Mutations in a minibinder against a Flavobacteriaceae DinB family protein

The binder covers a mixed surface on its target, a DinB family protein from Flavobacteriaceae: helices bearing a cluster of histidines, a loop with adjacent tyrosines, and several arginines. The 64-residue minibinder meets this surface with two helices. All structures and binding outcomes described here are computed, and none comes from an experiment.

Target sequence: MNDILNASVTTLEKSKSLLNGLTDDQLSNRGIAPYYSCVGSHLRHVLDFYDCVLNGINENTVDLTTRTRDERIRTECSYATQNVDRIINKIKSINDLDLSKRVKVIDDLGLGNIEIEYTLSALFAQMAVHATHHYAIISYILTNLGITIEDASFGYNPTSPINKVEKAS

Starting binder sequence: SRNFSPRQLVQLKQLAELHDIFMDDYKVLTKKNAGDRAVMAELERQYADHMAAVQKRLEEILAQ

Here is the predicted structure of the unmutated complex.
Amino acid sequence: MNDILNASVTTLEKSKSLLNGLTDDQLSNRGIAPYYSCVGSHLRHVLDFYDCVLNGINENTVDLTTRTRDERIRTECSYATQNVDRIINKIKSINDLDLSKRVKVIDDLGLGNIEIEYTLSALFAQMAVHATHHYAIISYILTNLGITIEDASFGYNPTSPINKVEKAS
Amino acid sequence: SRNFSPRQLVQLKQLAELHDIFMDDYKVLTKKNAGDRAVMAELERQYADHMAAVQKRLEEILAQ
Repeated sequence: MNDILNASVTTLEKSKSLLNGLTDDQLSNRGIAPYYSCVGSHLRHVLDFYDCVLNGINENTVDLTTRTRDERIRTECSYATQNVDRIINKIKSINDLDLSKRVKVIDDLGLGNIEIEYTLSALFAQMAVHATHHYAIISYILTNLGITIEDASFGYNPTSPINKVEKAS
Repeated sequence: SRNFSPRQLVQLKQLAELHDIFMDDYKVLTKKNAGDRAVMAELERQYADHMAAVQKRLEEILAQ
């Protein structure tokens, strides 16, 4: 399995470590300003992104607007863990991936649907950036809830603009 | 036509995702709690705070 796919698996394994340390009530707690979102919603967004990509790469079109938004991923740690494992297994089953292949990505930036062309290598890199962004927000939420996770490096990125999100307001 | 830098496009996408996440949950919770005035009042307060945070962040991105 190539290095970019291994990086995706490593990123998703961090989600399993996170989920193992939380209760369902902690997963779905929305009480932290300024955005009032929960850990589960951010994790679901990461997983939905991976699912949209994996569902579309063989058809050369990836539609990020087709997120499933499964409520159980947001609220049930064990169900979310099963979904992380499902996505990891889909990645591990990929054969003969041409990273220079171009795919059309459909997205909604809040202004209506747009189409952006990516190479698969650029798309997988964007998936990692997207996950790291949400992991930093999750770390901010956990810190403000007083929750310590076993992976002290989870969500940390000293060069990211989202470092200010990690500091308590 | 407005041209955003690559950095601004990433930041706008991240902001849109934050708003999308809040609205997904808000819609579910307002339906579940429609008869509970105390819960609905708190949800409306959170909505106002969230919208103010989104607006502030949008202005910061556009000023780059």

Each candidate is made from the running best, initially the starting design, and compared with it. Mutations are always in the binder and are carried forward only where stated.

With I21H, in helix 1, predicted affinity decreases sharply. The isoleucine rests against target H42 and H45, whereas the mutant cannot be placed reliably on the target. A polar ring may be a poor substitute for a hydrocarbon here.

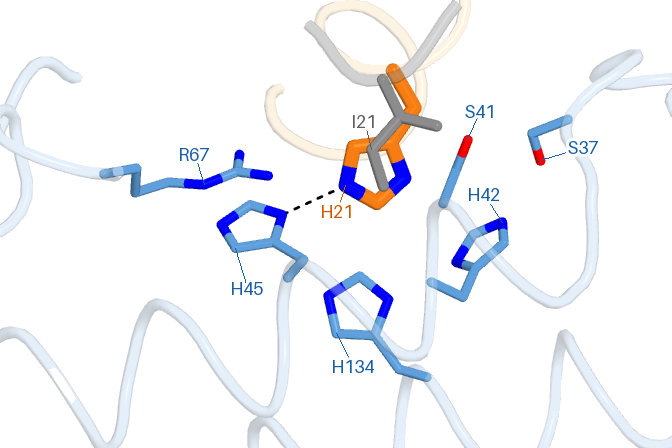
I21H, with the old side chain in gray, the new one in orange and target residues, including H42 and H45, in blue. Throughout, dashed lines are the polar contacts of just the one model drawn; the text follows the consensus of the predictions, so the two can differ.

Q14E+I21M, both in helix 1, comes out behind in the prediction. Binder position 14 still lies against target H133, and the methionine keeps target H42 and H45 while reaching S41 and H134 too. These contacts do not explain the decline, and neither mutation is isolated.

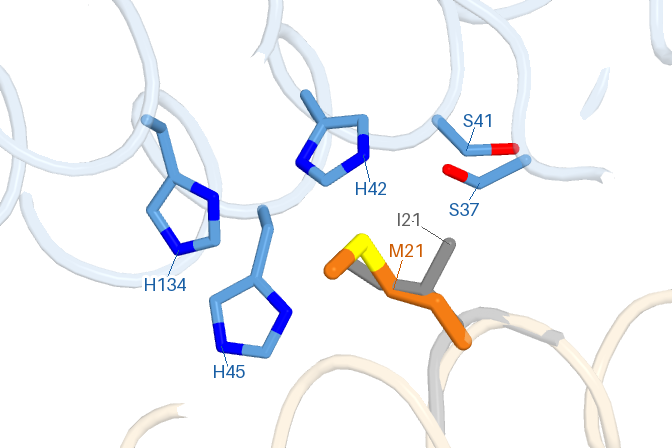
I21M beside target S41, H42, H45 and H134.

Predicted affinity is much lower for F22L+Q46F, which alters both helices. Binder position 22 moves from target Y36 to Y35, while position 46 gives up its hydrogen bond to target R30 and lies against both tyrosines. The binder shifts, and its D25 loses polar links to target S41 and R44. New nonpolar contacts near the binder's N-terminus apparently fail to compensate.

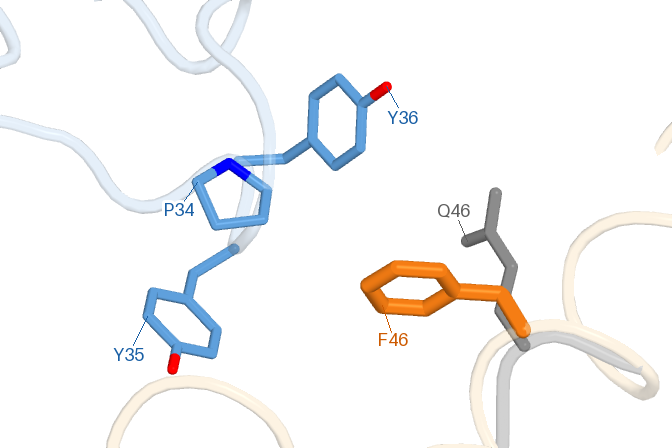
Q46F near target P34, Y35 and Y36, with the old binder laid onto the new pose.

I21L+V28T, in helix 1, is inferior by the score. The leucine retains target H42 and H45 and adds S41, while the threonine, like the valine, only grazes target E71. Leucine's different branching may fit less well, though the contacts show no clear cause.

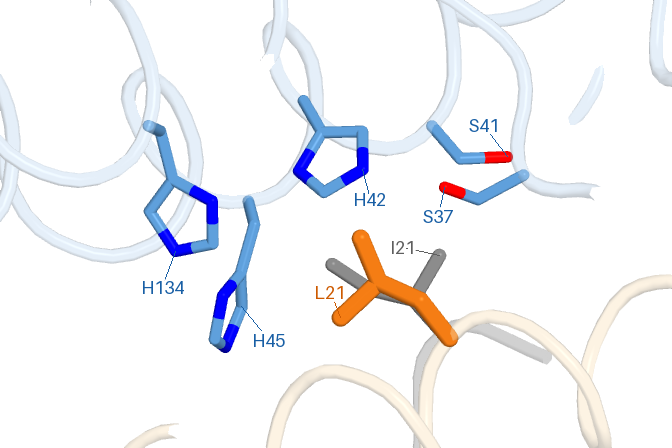
I21L beside target S41, H42 and H45.

The helix 2 pair Q46M+R57Q falls far behind in the prediction. Binder Q46 hydrogen-bonds to target R30 and leans on Y36, while binder R57 scarcely reaches target Y35. The mutant has no dependable modelled position. Methionine's lack of an amide for that hydrogen bond is a plausible cause.

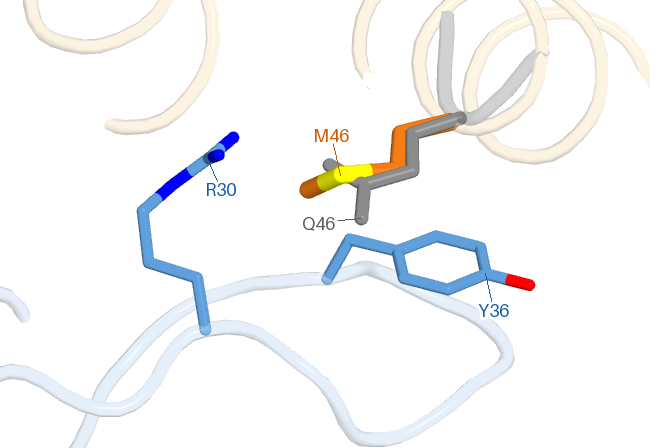
Q46M near target R30 and Y36, with the variant laid onto the earlier pose.

R45H, in helix 2, leaves predicted affinity about the same. The arginine only brushes target Y36 and the histidine makes no lasting contact, so little seems to be at stake.

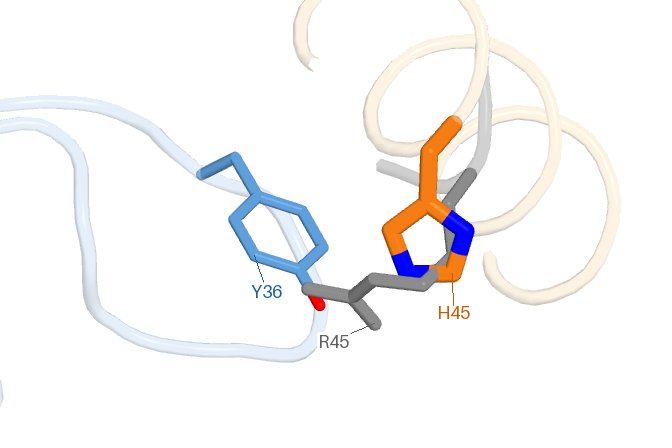
R45H beside target Y36.

L15F, in helix 1, is expected to hurt. The leucine makes marginal contact with target Y35, and the phenylalanine finds no stable partner. Elsewhere, binder D25 loses its salt bridge to target R44, and binder H50 and A53 lose contacts with target Y35, suggesting that the larger ring disturbs the fit indirectly.

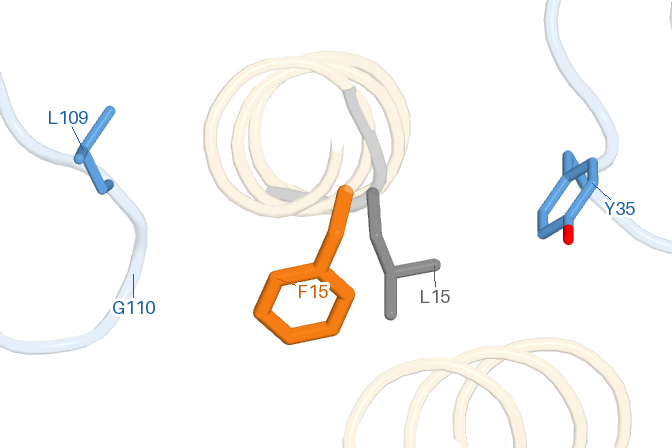
L15F with target Y35, L109 and G110.

With D49E+H50F, in helix 2, predicted affinity increases. The glutamate preserves the aspartate's hydrogen bond and packing with target Y36. Binder position 50 trades a hydrogen bond to the backbone of target Y35 for packing against that residue, which plausibly suits a nonpolar aromatic ring. Binder D20 also gains a hydrogen bond to target H45, although binder D25 and A53 lose links to target R44 and Y35, respectively. Both mutations enter the running best.

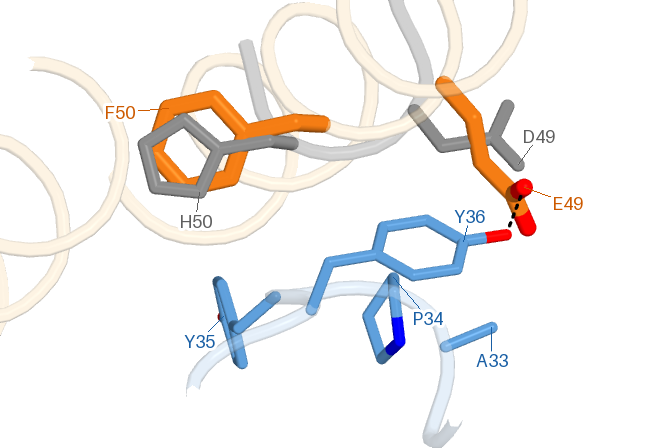
D49E+H50F beside target P34, Y35 and Y36.

V28R, in helix 1, comes out ahead in the prediction. The valine has no consistent contact in the running best, whereas the long, positive arginine forms a salt bridge with target E71. That pairing appears to outweigh the nearby positive charge of target R74. Binder D24 also switches its salt bridge from target R69 to R44. V28R is carried forward.

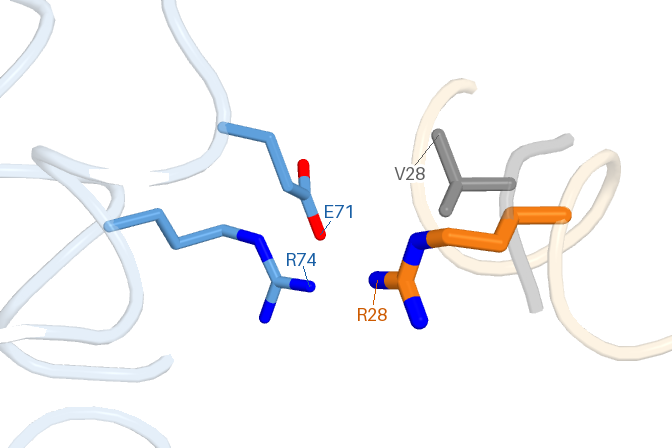
V28R with target E71 and R74.

For Q46I+R57E, in helix 2, predicted affinity decreases steeply. The isoleucine still touches target Y36 but cannot hydrogen-bond to R30, and binder position 57 remains at the fringe of target Y35. Every replacement of binder Q46 so far fares much worse, which points to its amide, although each comes with a second mutation.

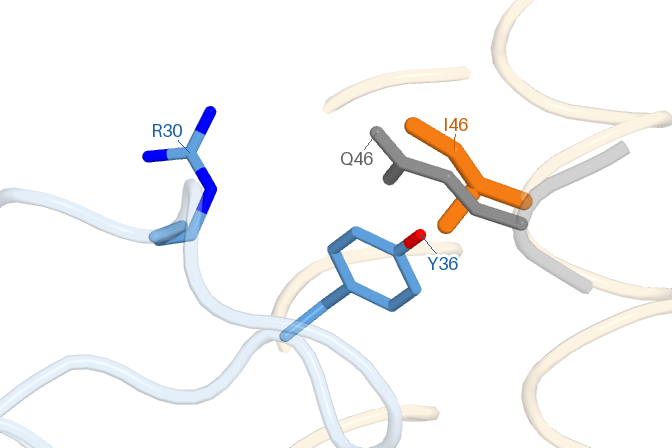
Q46I beside target R30 and Y36.

D20E+L43A, in helices 1 and 2 respectively, is inferior by the score. The longer acid keeps the salt bridges to target R67 and R69 but loses the hydrogen bond to H45. The alanine gives up a faint contact with target R30, and binder L29 and Q46 also lose their hold on that arginine. Either disturbance could be responsible.

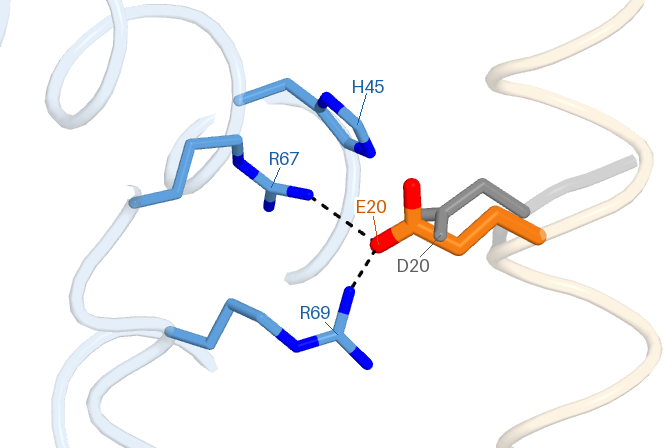
D20E with target H45, R67 and R69.

Predicted affinity is lower with E17R, in helix 1. The glutamate nestles among target H45, H130 and H134 and hydrogen-bonds to H130 and H134, while the arginine merely lies against H134. Binder K13 also loses its salt bridge to target D107. The histidine cluster seems to prefer a hydrogen-bond acceptor to a bulky cation.

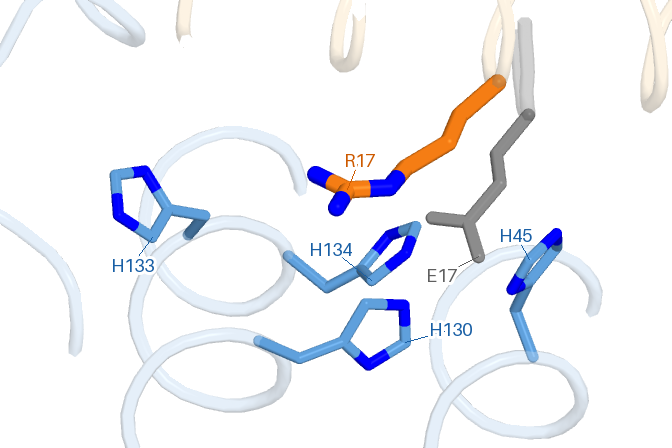
E17R among target H45, H130, H133 and H134.

R45M, in helix 2, comes out level in the prediction. In the running best the arginine now hydrogen-bonds to target Y36, and the methionine has no persistent contact, so that bond appears dispensable.

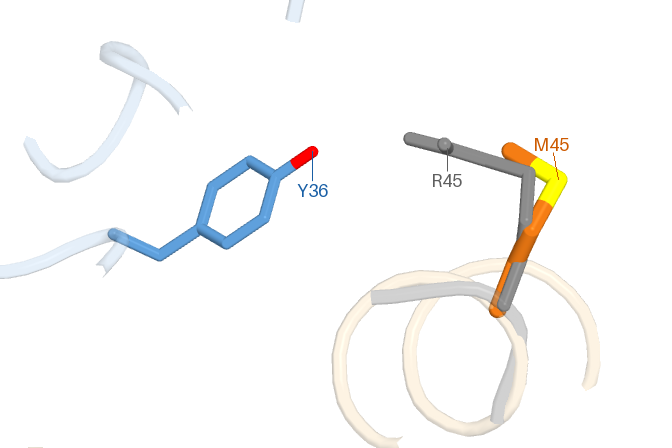
R45M beside target Y36.

Q14G, in helix 1, is expected to make little difference. Removing the side chain nearly abolishes its contact with target H133, while binder K13 picks up target H130. The lost packing may be minor, or offset by the new contact.

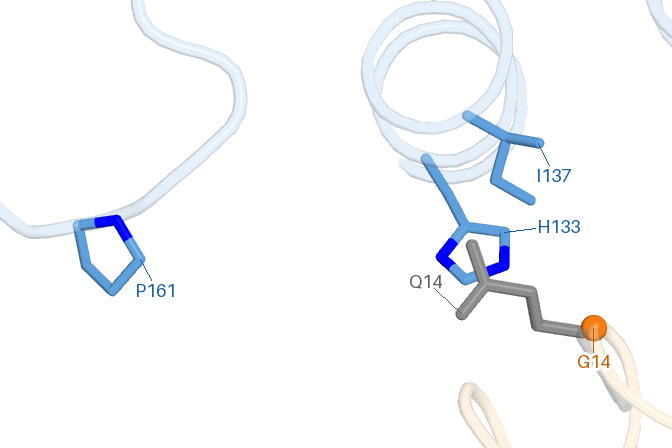
Q14G with target H133, I137 and P161.

I21F+V54F, spanning both helices, leaves predicted affinity essentially unchanged. Binder F21 covers target S37, S41, H42 and H45 just as the isoleucine does, and binder position 54 still only skims target Y35. Binder E17 loses its contact with target H130. An aromatic ring seems tolerable at position 21, at least in this pairing.

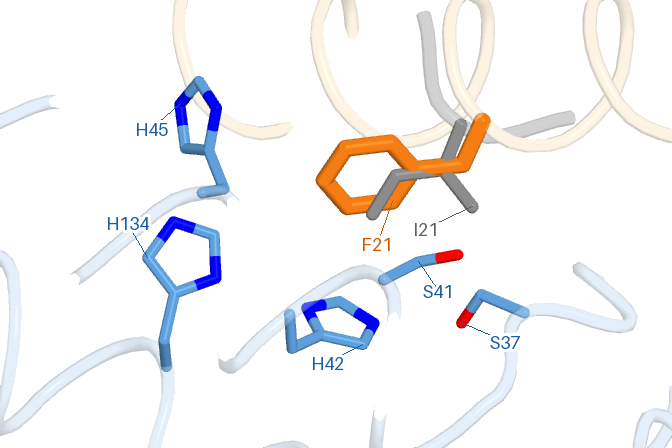
I21F beside target S37, S41, H42 and H45.

K13Y+L29G, in helix 1, is expected to hurt considerably. The tyrosine stays against target L109 but exchanges the salt bridge to D107 for a hydrogen bond to R67. The glycine removes the leucine's packing against target R30 and may also loosen the helix. Their separate effects are unknown.

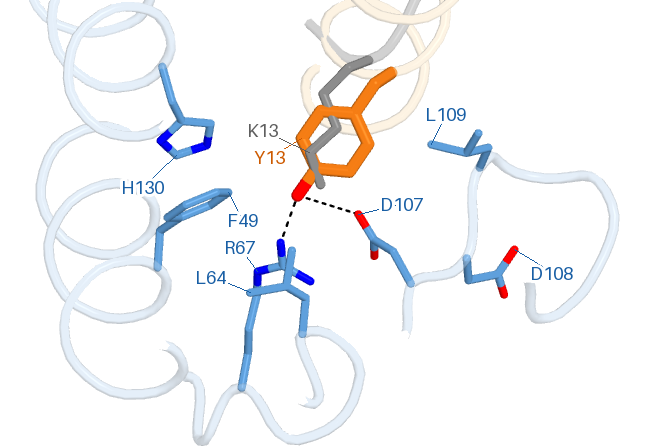
K13Y with target R67, D107, L109 and H130.

V10L+K13H, also in helix 1, is about equal by the score. Binder position 10 moves from target H133 to V129. The histidine keeps target L109 and replaces the salt bridge to D107 with a hydrogen bond, which may be an adequate substitute.

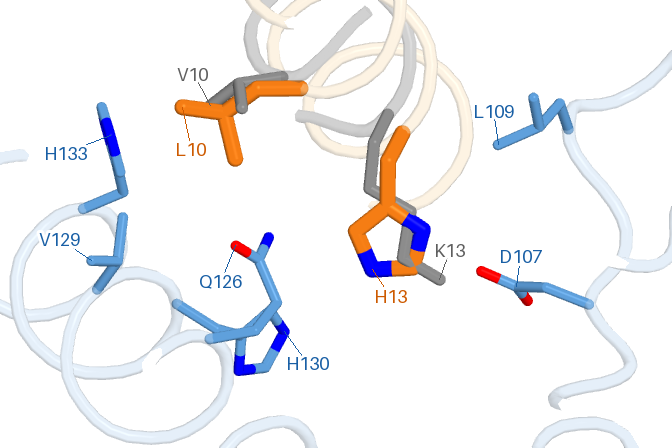
V10L+K13H near target D107, L109, V129 and H133.

With the helix 2 reversion E49D, predicted affinity holds steady. The shorter acid loses contact with target P34 but keeps its hydrogen bond and packing with Y36. This suggests that H50F supplies most of the earlier gain from D49E+H50F. The running best retains E49.

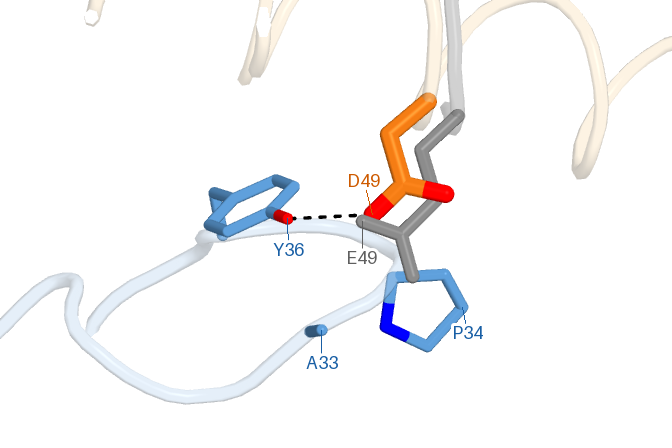
E49D beside target A33, P34 and Y36.

The best design overall is D49E+H50F+V28R. Its predicted affinity is far higher than that of the starting design, and its interface is modelled with confidence.

Final binder sequence: SRNFSPRQLVQLKQLAELHDIFMDDYKRLTKKNAGDRAVMAELERQYAEFMAAVQKRLEEILAQ

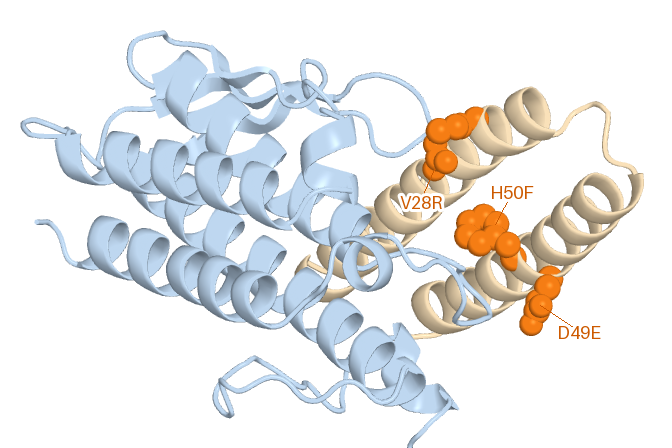
The final complex, with the target in pale blue, the binder in pale orange and side chains that differ from the start as orange spheres.

The predictions favor a helix 1 that matches the target's polar groups: binder E17 in the histidine cluster, D20 against target H45, R67 and R69, and an arginine at position 28 reaching target E71. They also favor isoleucine, or possibly phenylalanine, at binder position 21 over target H42 and H45, and lysine or histidine at position 13 to bond with target D107. On helix 2, they favor phenylalanine at position 50 against target Y35, either acid at position 49 beside target Y36, and glutamine at position 46 to bond with target R30, which binder L29 also contacts. The evidence for binder positions 13, 20, 29 and 46 comes only from paired mutations.

Binder positions 14 and 45 tolerate the substitutions tried. The predictions argue against histidine at binder position 21, arginine at 17 and phenylalanine at 15 and, less certainly, against replacing binder Q46 with a nonpolar side chain or stripping away the packing around target R30.